Researcher: The target is a nucleotidyltransferase domain-containing protein from Hyphomicrobiaceae. The site is a helical surface mixing glutamates with hydrophobic side chains, and the binder is a nanobody.

Target sequence: MQRADVMHLIKKLEPSIRALGASSVYLFGSTARDEASESSDVDILVDRAAPERLGFPEFFELEELLETALGVDIDLVTREALHPVLKAEIEQTAIRVL

Starting nanobody: QVQLVESGGGLVQPGGSLRLSCVASGFTLSGYSVNWFRQAPGKEREFVAGVRRTGDITYYADSVKGRFTVSRDDAKNTVYLQMNSLKPEDTGVYYCKRYLVSLGGPLWGQGTQVTVSS

Computed backbone of the complex, before any changes:
């Protein structure tokens, strides 16, 4: 799936994504570089709207929402869950969608 | 008609057990995460336990860890909440919930009352 298609689908879901407690959504990895195949996982970074938002139930509901809309598996992570060694690189190269 | 229906609530003494069921009608639960919430009188609805769409991950509020177990049986279109070692603080109406893409929002059951009292 191409980056532009992924971004379009995610943008259509903005109200639902925010209702689940996310404020910002980014692409990283092969999809962000537009190097993904049609069956590739999509790497998605999400920020919480507030520290207490997007707990476990909302996080897994958001994962389901995105996987259903995109039709492929995703790797959904929050900013605080990024490995410290890779965090700076991901934050510098991620493509903002929302 | 699309709905979730909870059952299995009742009156039980402290230390007792109940098993709640959440049955989906009008759609298939397979491939969807399901979460249990509860609401005590005068309080906000709070998360209790959930099971990921694939069933491989379950997770719990700290207040119920080690006492409650969530499970799914997709062949029966049902999610269960096994509640052991019940306490008066567990009293409330228990709801199952999932996010339903076709509705653009959450689908809640009507709830089942659990009362833990001597």
């Amino acid at each position: 799936m191409q980056r532009a298609d992924v971004m379009h689908l995610i943008k259509k879901l903005e109200p639902s994504i925010r209702a689940l407690g996310a404020s910002s959504v980014y692409l990283f990895g092969s999809t962000a570089r537009d190097e993904a195949s049609e069956s590739s996982d999509v790497d998605i970074l999400v920020d919480r709207a507030a520290p207490e938002r997007l707990g476990f139930p909302e996080f897994f509901e958001l994962e389901e929402l995105l996987e259903t809309a995109l039709g492929v598996d995703i790797d959904l992570v929050t900013r605080e869950a990024l490995h410290p060694v890779l965090k700076a690189e991901i934050e510098q190269t991620a493509i903002r969608v929302l | 008609q699309v709905q979730l229906v909870e059952s299995g609530g009742g009156l039980v003494q402290p230390g007792g057990s109940l098993r709640l069921s959440c049955v989906a009608s009008g759609f298939t639960l397979s491939g969807y995460s399901v979460n249990w919430f509860r609401q005590a009188p005068g309080k906000e609805r709070e998360f209790v336990a959930g099971v990921r769409r694939t069933g491989d991950i379950t997770y719990y509020a700290d207040s119920v860890k080690g006492r409650f177990t969530v499970s799914r049986d997709d062949a029966k279109n049902t999610v269960y909440l096994q509640m052991n070692s019940l306490k008066p603080e567990d009293t409330g109406v228990y709801y199952c919930k999932r996010y339903l893409v076709s509705l653009g929002g959450p689908l809640w059951g009507q709830g089942t009352q659990v009362t833990v009292s001597s």

How are the mutants judged?

Modeller: Structures and outcomes alike are computed, with each edit's effect inferred from how a prediction rates the interface rather than from measurement. Each mutant is made from and compared with the best design so far, the incumbent. Numbering is sequential along each chain, with no antibody scheme.

Researcher: What does Arg98Lys do in CDR3?

Modeller: It ranks higher and becomes the incumbent. Arginine forms a salt bridge with target Glu64, whereas lysine also reaches Glu61. Other contacts shift too: binder Val101 meets target Leu65, while binder Asn35 loses its hydrogen bond to target Glu61. The added bridge may therefore be only part of the explanation.

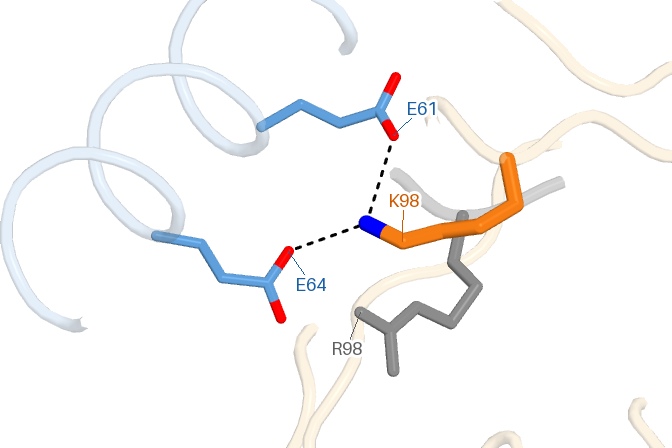
Arg98Lys beside target Glu61 and Glu64, with the old side chain gray, the new one orange and target residues blue. The close-ups each come from a single predicted structure, whose polar contacts are dashed; the text counts only contacts that most of the models share.

Researcher: And Arg52Pro in CDR2?

Modeller: That is expected to reduce affinity sharply. Arginine lies against target Phe60 and pairs with Glu63. Proline removes the charge and constrains the backbone, either of which could matter, but the mutant has no reliable pose to inspect.

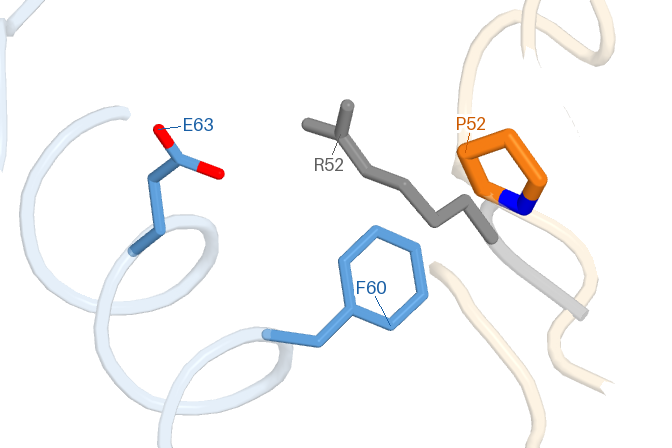
Arg52Pro with target Phe60 and Glu63.

Researcher: What about Tyr32Lys/Lys98Arg/Val101Ser, spanning CDR1 and CDR3?

Modeller: The combination ranks far lower and is dropped. In the incumbent, Tyr32 rests against target Glu64, Lys98 bridges to target Glu61 and Glu64, and Val101 touches target Leu65. The mutant cannot be placed with confidence, and no single edit can take the blame.

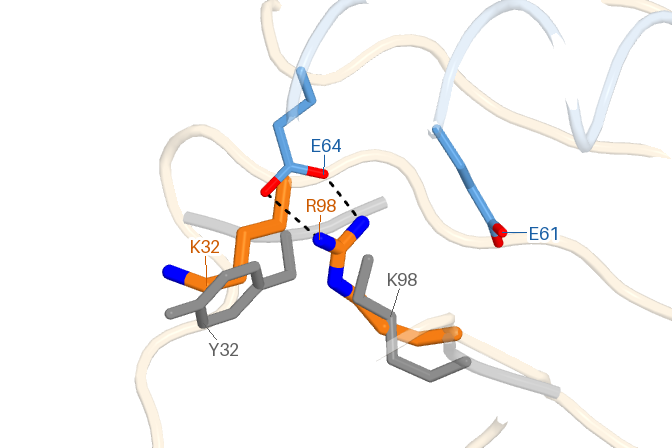
Lys98Arg and Tyr32Lys with target Glu61 and Glu64.

Researcher: How does Tyr32Lys/Ser33Asn/Tyr99Phe fare in those same loops?

Modeller: It is expected to enhance affinity, so all three edits carry forward. Binder Lys32 still leans on target Glu64. Asn33 keeps serine's backbone hydrogen bond to that glutamate, and now both touches target Phe60 and hydrogen bonds to its backbone. Binder Phe99 gives up tyrosine's hydrogen bond to target Ser16 but stays against Ser16, Ala19 and Leu20, a largely nonpolar patch. Binder Lys97 loses its salt bridge to target Glu61. The asparagine's added contacts may outweigh the losses, though the edits' effects cannot be separated.

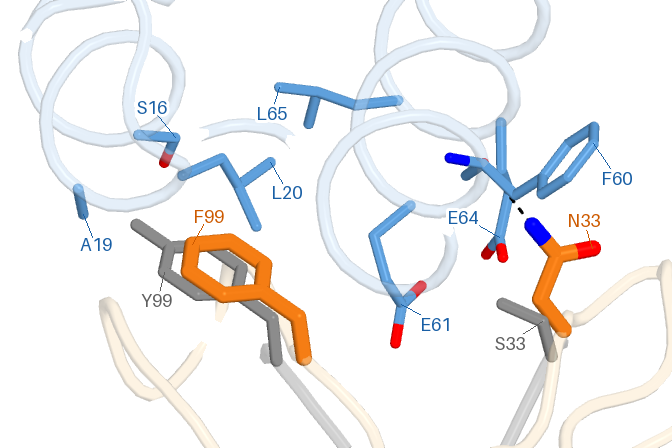
Tyr99Phe and Ser33Asn with target Ser16, Ala19, Leu20, Phe60, Glu61, Glu64 and Leu65.

Researcher: What happens with Asn33Phe?

Modeller: It ranks far lower. The ring contacts target Pro57, Phe60 and Glu61, but cannot hydrogen bond to the Phe60 backbone, and the pose shifts. This CDR1 position probably suits a compact polar side chain, so asparagine stays.

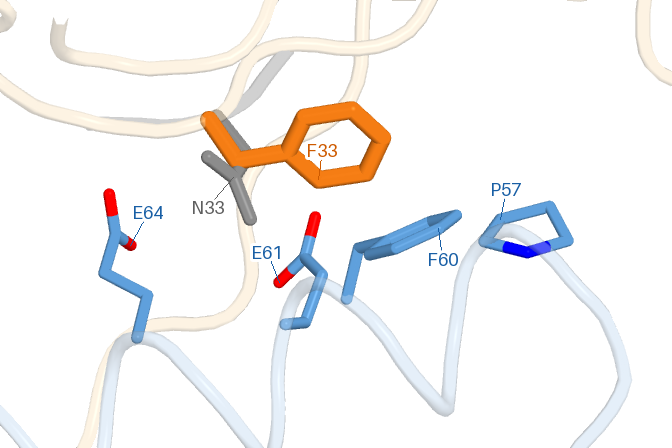
Asn33Phe with target Pro57, Phe60, Glu61 and Glu64.

Researcher: And Phe99Arg in CDR3?

Modeller: The ranking is about level, and the incumbent keeps phenylalanine. The pose is different, however: arginine leaves the target's Ala19 and Leu20 patch and forms salt bridges with Glu64 and Glu67. Charge pairing may compensate for the lost nonpolar contact, so similar rankings can hide different interfaces.

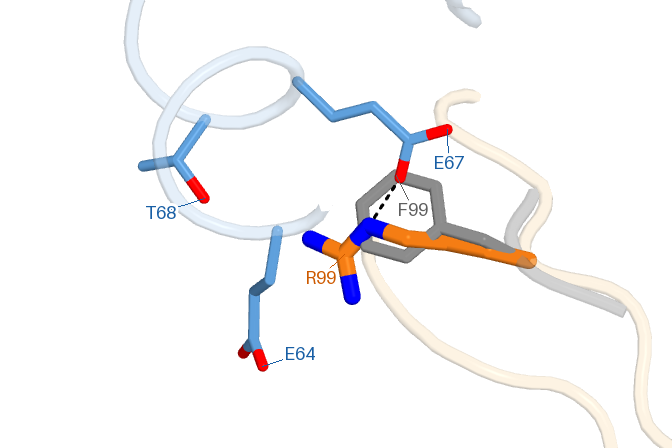
Phe99Arg with target Glu64, Glu67 and Thr68, the old binder laid onto the new pose.

Researcher: What comes of Arg53Lys in CDR2?

Modeller: Predicted affinity is essentially unchanged, and the edit is not kept. Lysine loses arginine's snug contact with target Glu67 but preserves the salt bridge, suggesting that positive charge matters more here than shape.

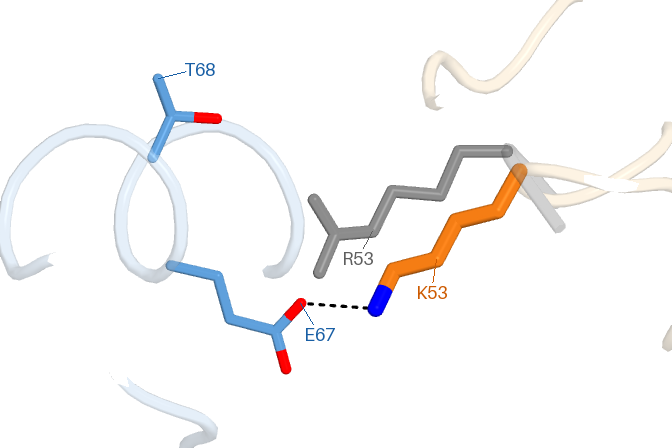
Arg53Lys with target Glu67 and Thr68.

Researcher: How about Lys98Arg on its own?

Modeller: This mutant ranks higher and takes over as the incumbent. Arginine pairs with target Glu64 and gives up Glu61. Elsewhere, binder Asn33 gains a hydrogen bond to target Glu64, and binder Ile57 and Tyr59 gain contact with target Phe60 and Pro57 respectively, while binder Phe37 leaves that proline.

Since lysine ranks higher in the starting background, the preference seems to depend on the surrounding residues. With Lys32 and Arg98 now coexisting in the binder, Val101Ser becomes a suspect in the earlier triple mutant containing it, although that background differs.

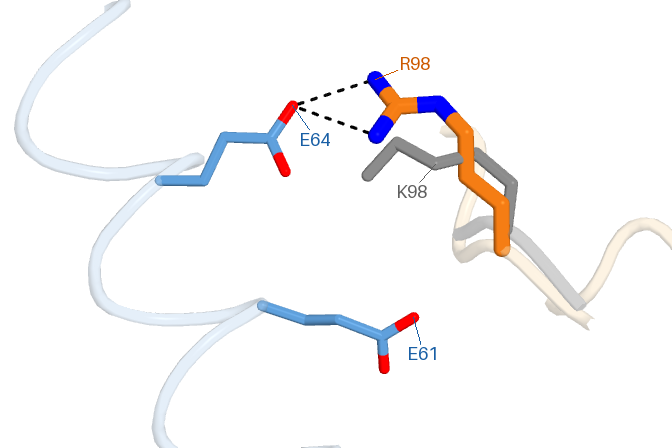
Lys98Arg with target Glu61 and Glu64.

Researcher: What does Val101Ile do in CDR3?

Modeller: It makes no appreciable difference to the ranking, so valine remains. Valine only grazes target Ser16 and Leu65 in the incumbent. The larger isoleucine settles against that leucine, but the closer contact apparently adds little.

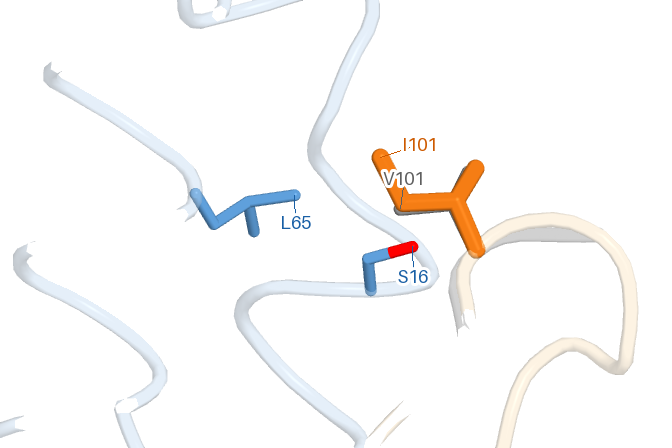
Val101Ile with target Ser16 and Leu65.

Researcher: And Asn35Arg in CDR1?

Modeller: It is expected to reduce affinity greatly. Asparagine sits against target Pro57, where a long, charged arginine may lack room despite the nearby glutamates. That remains an inference, because no dependable pose emerges.

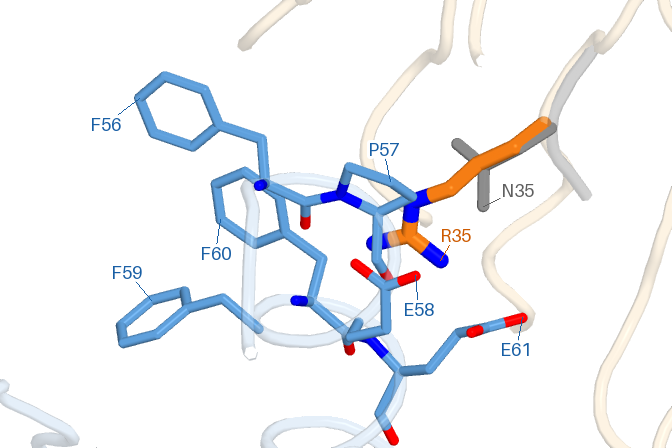
Asn35Arg laid onto the earlier design's pose, with target residues Phe56 through Glu61.

Researcher: What about Arg52Val/Ile57Thr/Tyr59Asn, all in CDR2?

Modeller: Together they rank far lower. Binder Val52 still touches target Phe60 but cannot form a salt bridge with Glu63. Binder Thr57 makes no lasting contact, and Asn59 retains target Phe60 while losing Phe56 and Pro57. Gains elsewhere, including a bridge from binder Lys97 to target Glu58, do not compensate. Lost charge and thinner hydrophobic cover could both contribute.

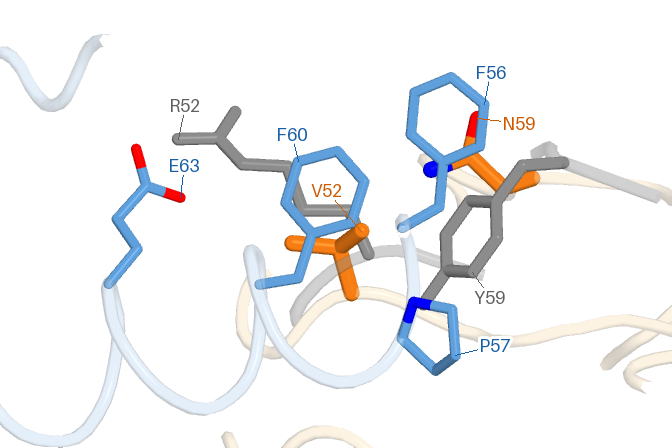
Tyr59Asn and Arg52Val with target Phe56, Pro57, Phe60 and Glu63.

Researcher: How does Tyr59Trp compare?

Modeller: Tryptophan ranks far lower. Both rings contact target Phe56, Pro57 and Phe60, so the contacts do not explain the drop. The bulkier ring may fit less comfortably.

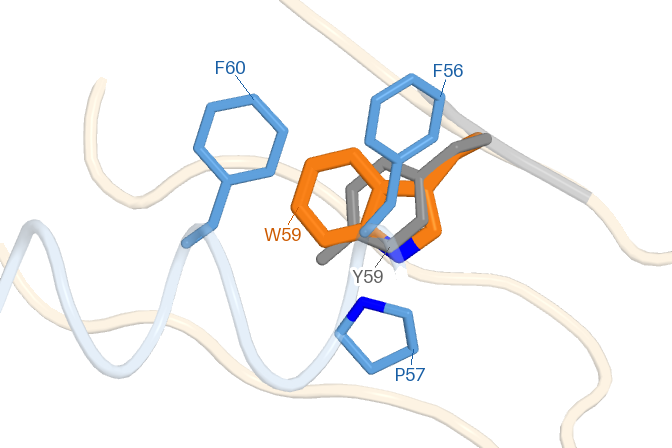
Tyr59Trp with target Phe56, Pro57 and Phe60.

Researcher: What is the effect of Phe99Leu?

Modeller: This edit is expected to reduce affinity substantially. Leucine still meets target Leu20 and Glu61, but loses Ser16, Ala19 and the backbone hydrogen bond to Glu61. It seems too small to cover the patch as a ring does, and lacks arginine's option of pairing with glutamates elsewhere.

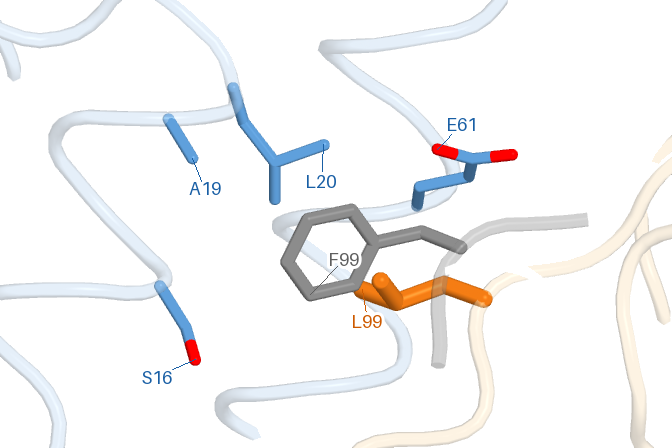
Phe99Leu with target Ser16, Ala19, Leu20 and Glu61.

Researcher: And Gly31Asn in CDR1?

Modeller: It ranks roughly alongside the incumbent and is not adopted. Either residue only brushes target Glu64, so the added side chain probably has little to engage.

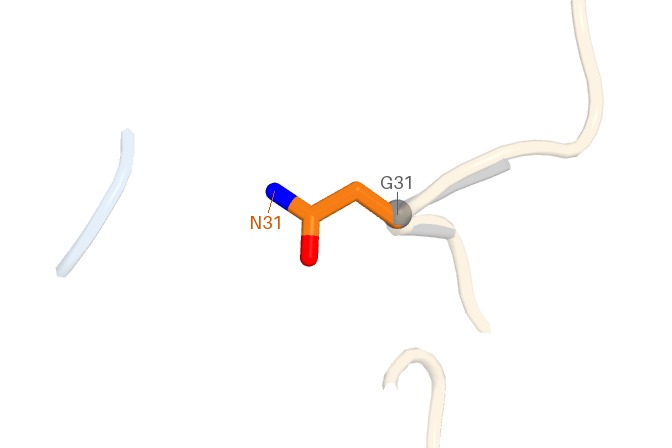
Gly31Asn, with no target residue close enough to be drawn.

Researcher: What happens with Tyr59Phe?

Modeller: Expected affinity holds about steady, and tyrosine stays. Phenylalanine keeps the contacts with target Phe56, Pro57 and Phe60, suggesting that the hydroxyl is dispensable.

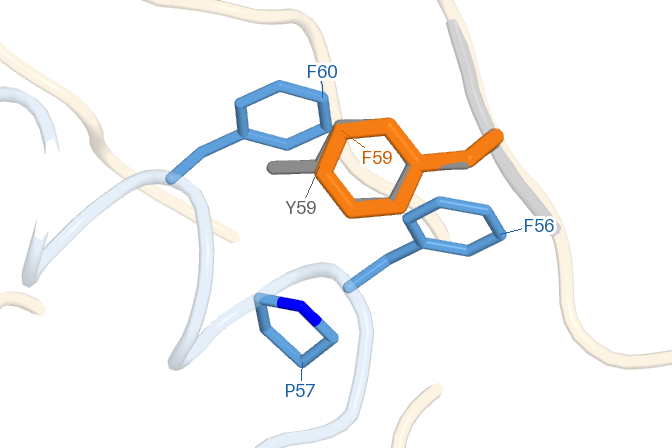
Tyr59Phe with target Phe56, Pro57 and Phe60.

Researcher: And Tyr59Thr?

Modeller: That mutant ranks lower. Threonine reaches target Phe56 but loses Pro57 and Phe60. Taken with phenylalanine and tryptophan, this suggests that a single six-membered ring best matches the surface.

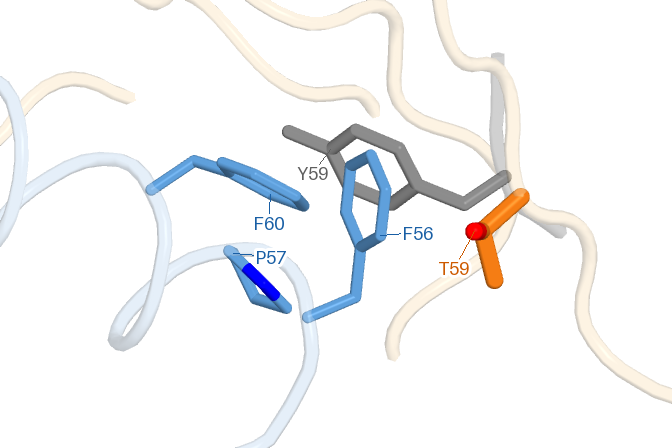
Tyr59Thr with target Phe56, Pro57 and Phe60.

Researcher: Which design is best overall?

Modeller: The incumbent carrying Tyr32Lys/Ser33Asn/Tyr99Phe, with its original Arg98 restored. It ranks far higher than the start, and its interface is predicted with confidence.

Final nanobody: QVQLVESGGGLVQPGGSLRLSCVASGFTLSGKNVNWFRQAPGKEREFVAGVRRTGDITYYADSVKGRFTVSRDDAKNTVYLQMNSLKPEDTGVYYCKRFLVSLGGPLWGQGTQVTVSS

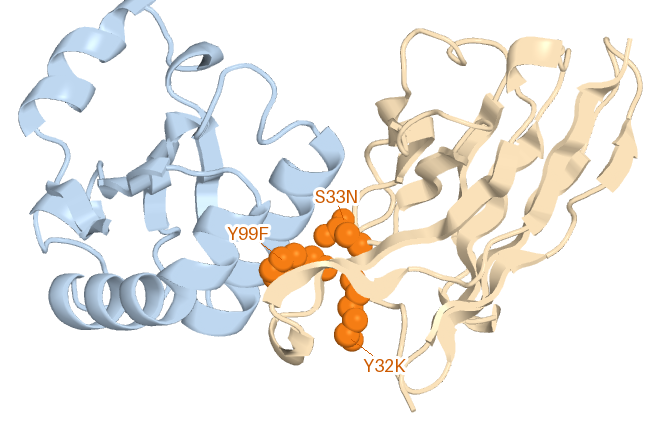
The final complex, with the target pale blue, the binder pale orange and side chains that differ from the start as orange spheres.

Researcher: What does this target want from a binder?

Modeller: The predictions favor positive charges facing its glutamates. Binder Arg52 pairs with target Glu63, Arg53 with target Glu63 and Glu67, Lys97 with target Glu61, and Arg98 with target Glu64. Lysine serves about as well at binder position 53, while the choice at 98 depends on context.

They also favor covering both hydrophobic patches. Target Phe56, Pro57 and Phe60 suit tyrosine or phenylalanine at binder position 59, supported by the binder's Ile57 and framework Phe47. Target Ala19 and Leu20 suit an aromatic ring at binder position 99 in this pose. At binder positions 33 and 35, the preference appears to be for compact polar residues such as asparagine.

In the binder, the predictions argue against proline at 52, phenylalanine at 33, arginine at 35, leucine at 99, tryptophan or threonine at 59, and shrinking 52, 57 and 59 together.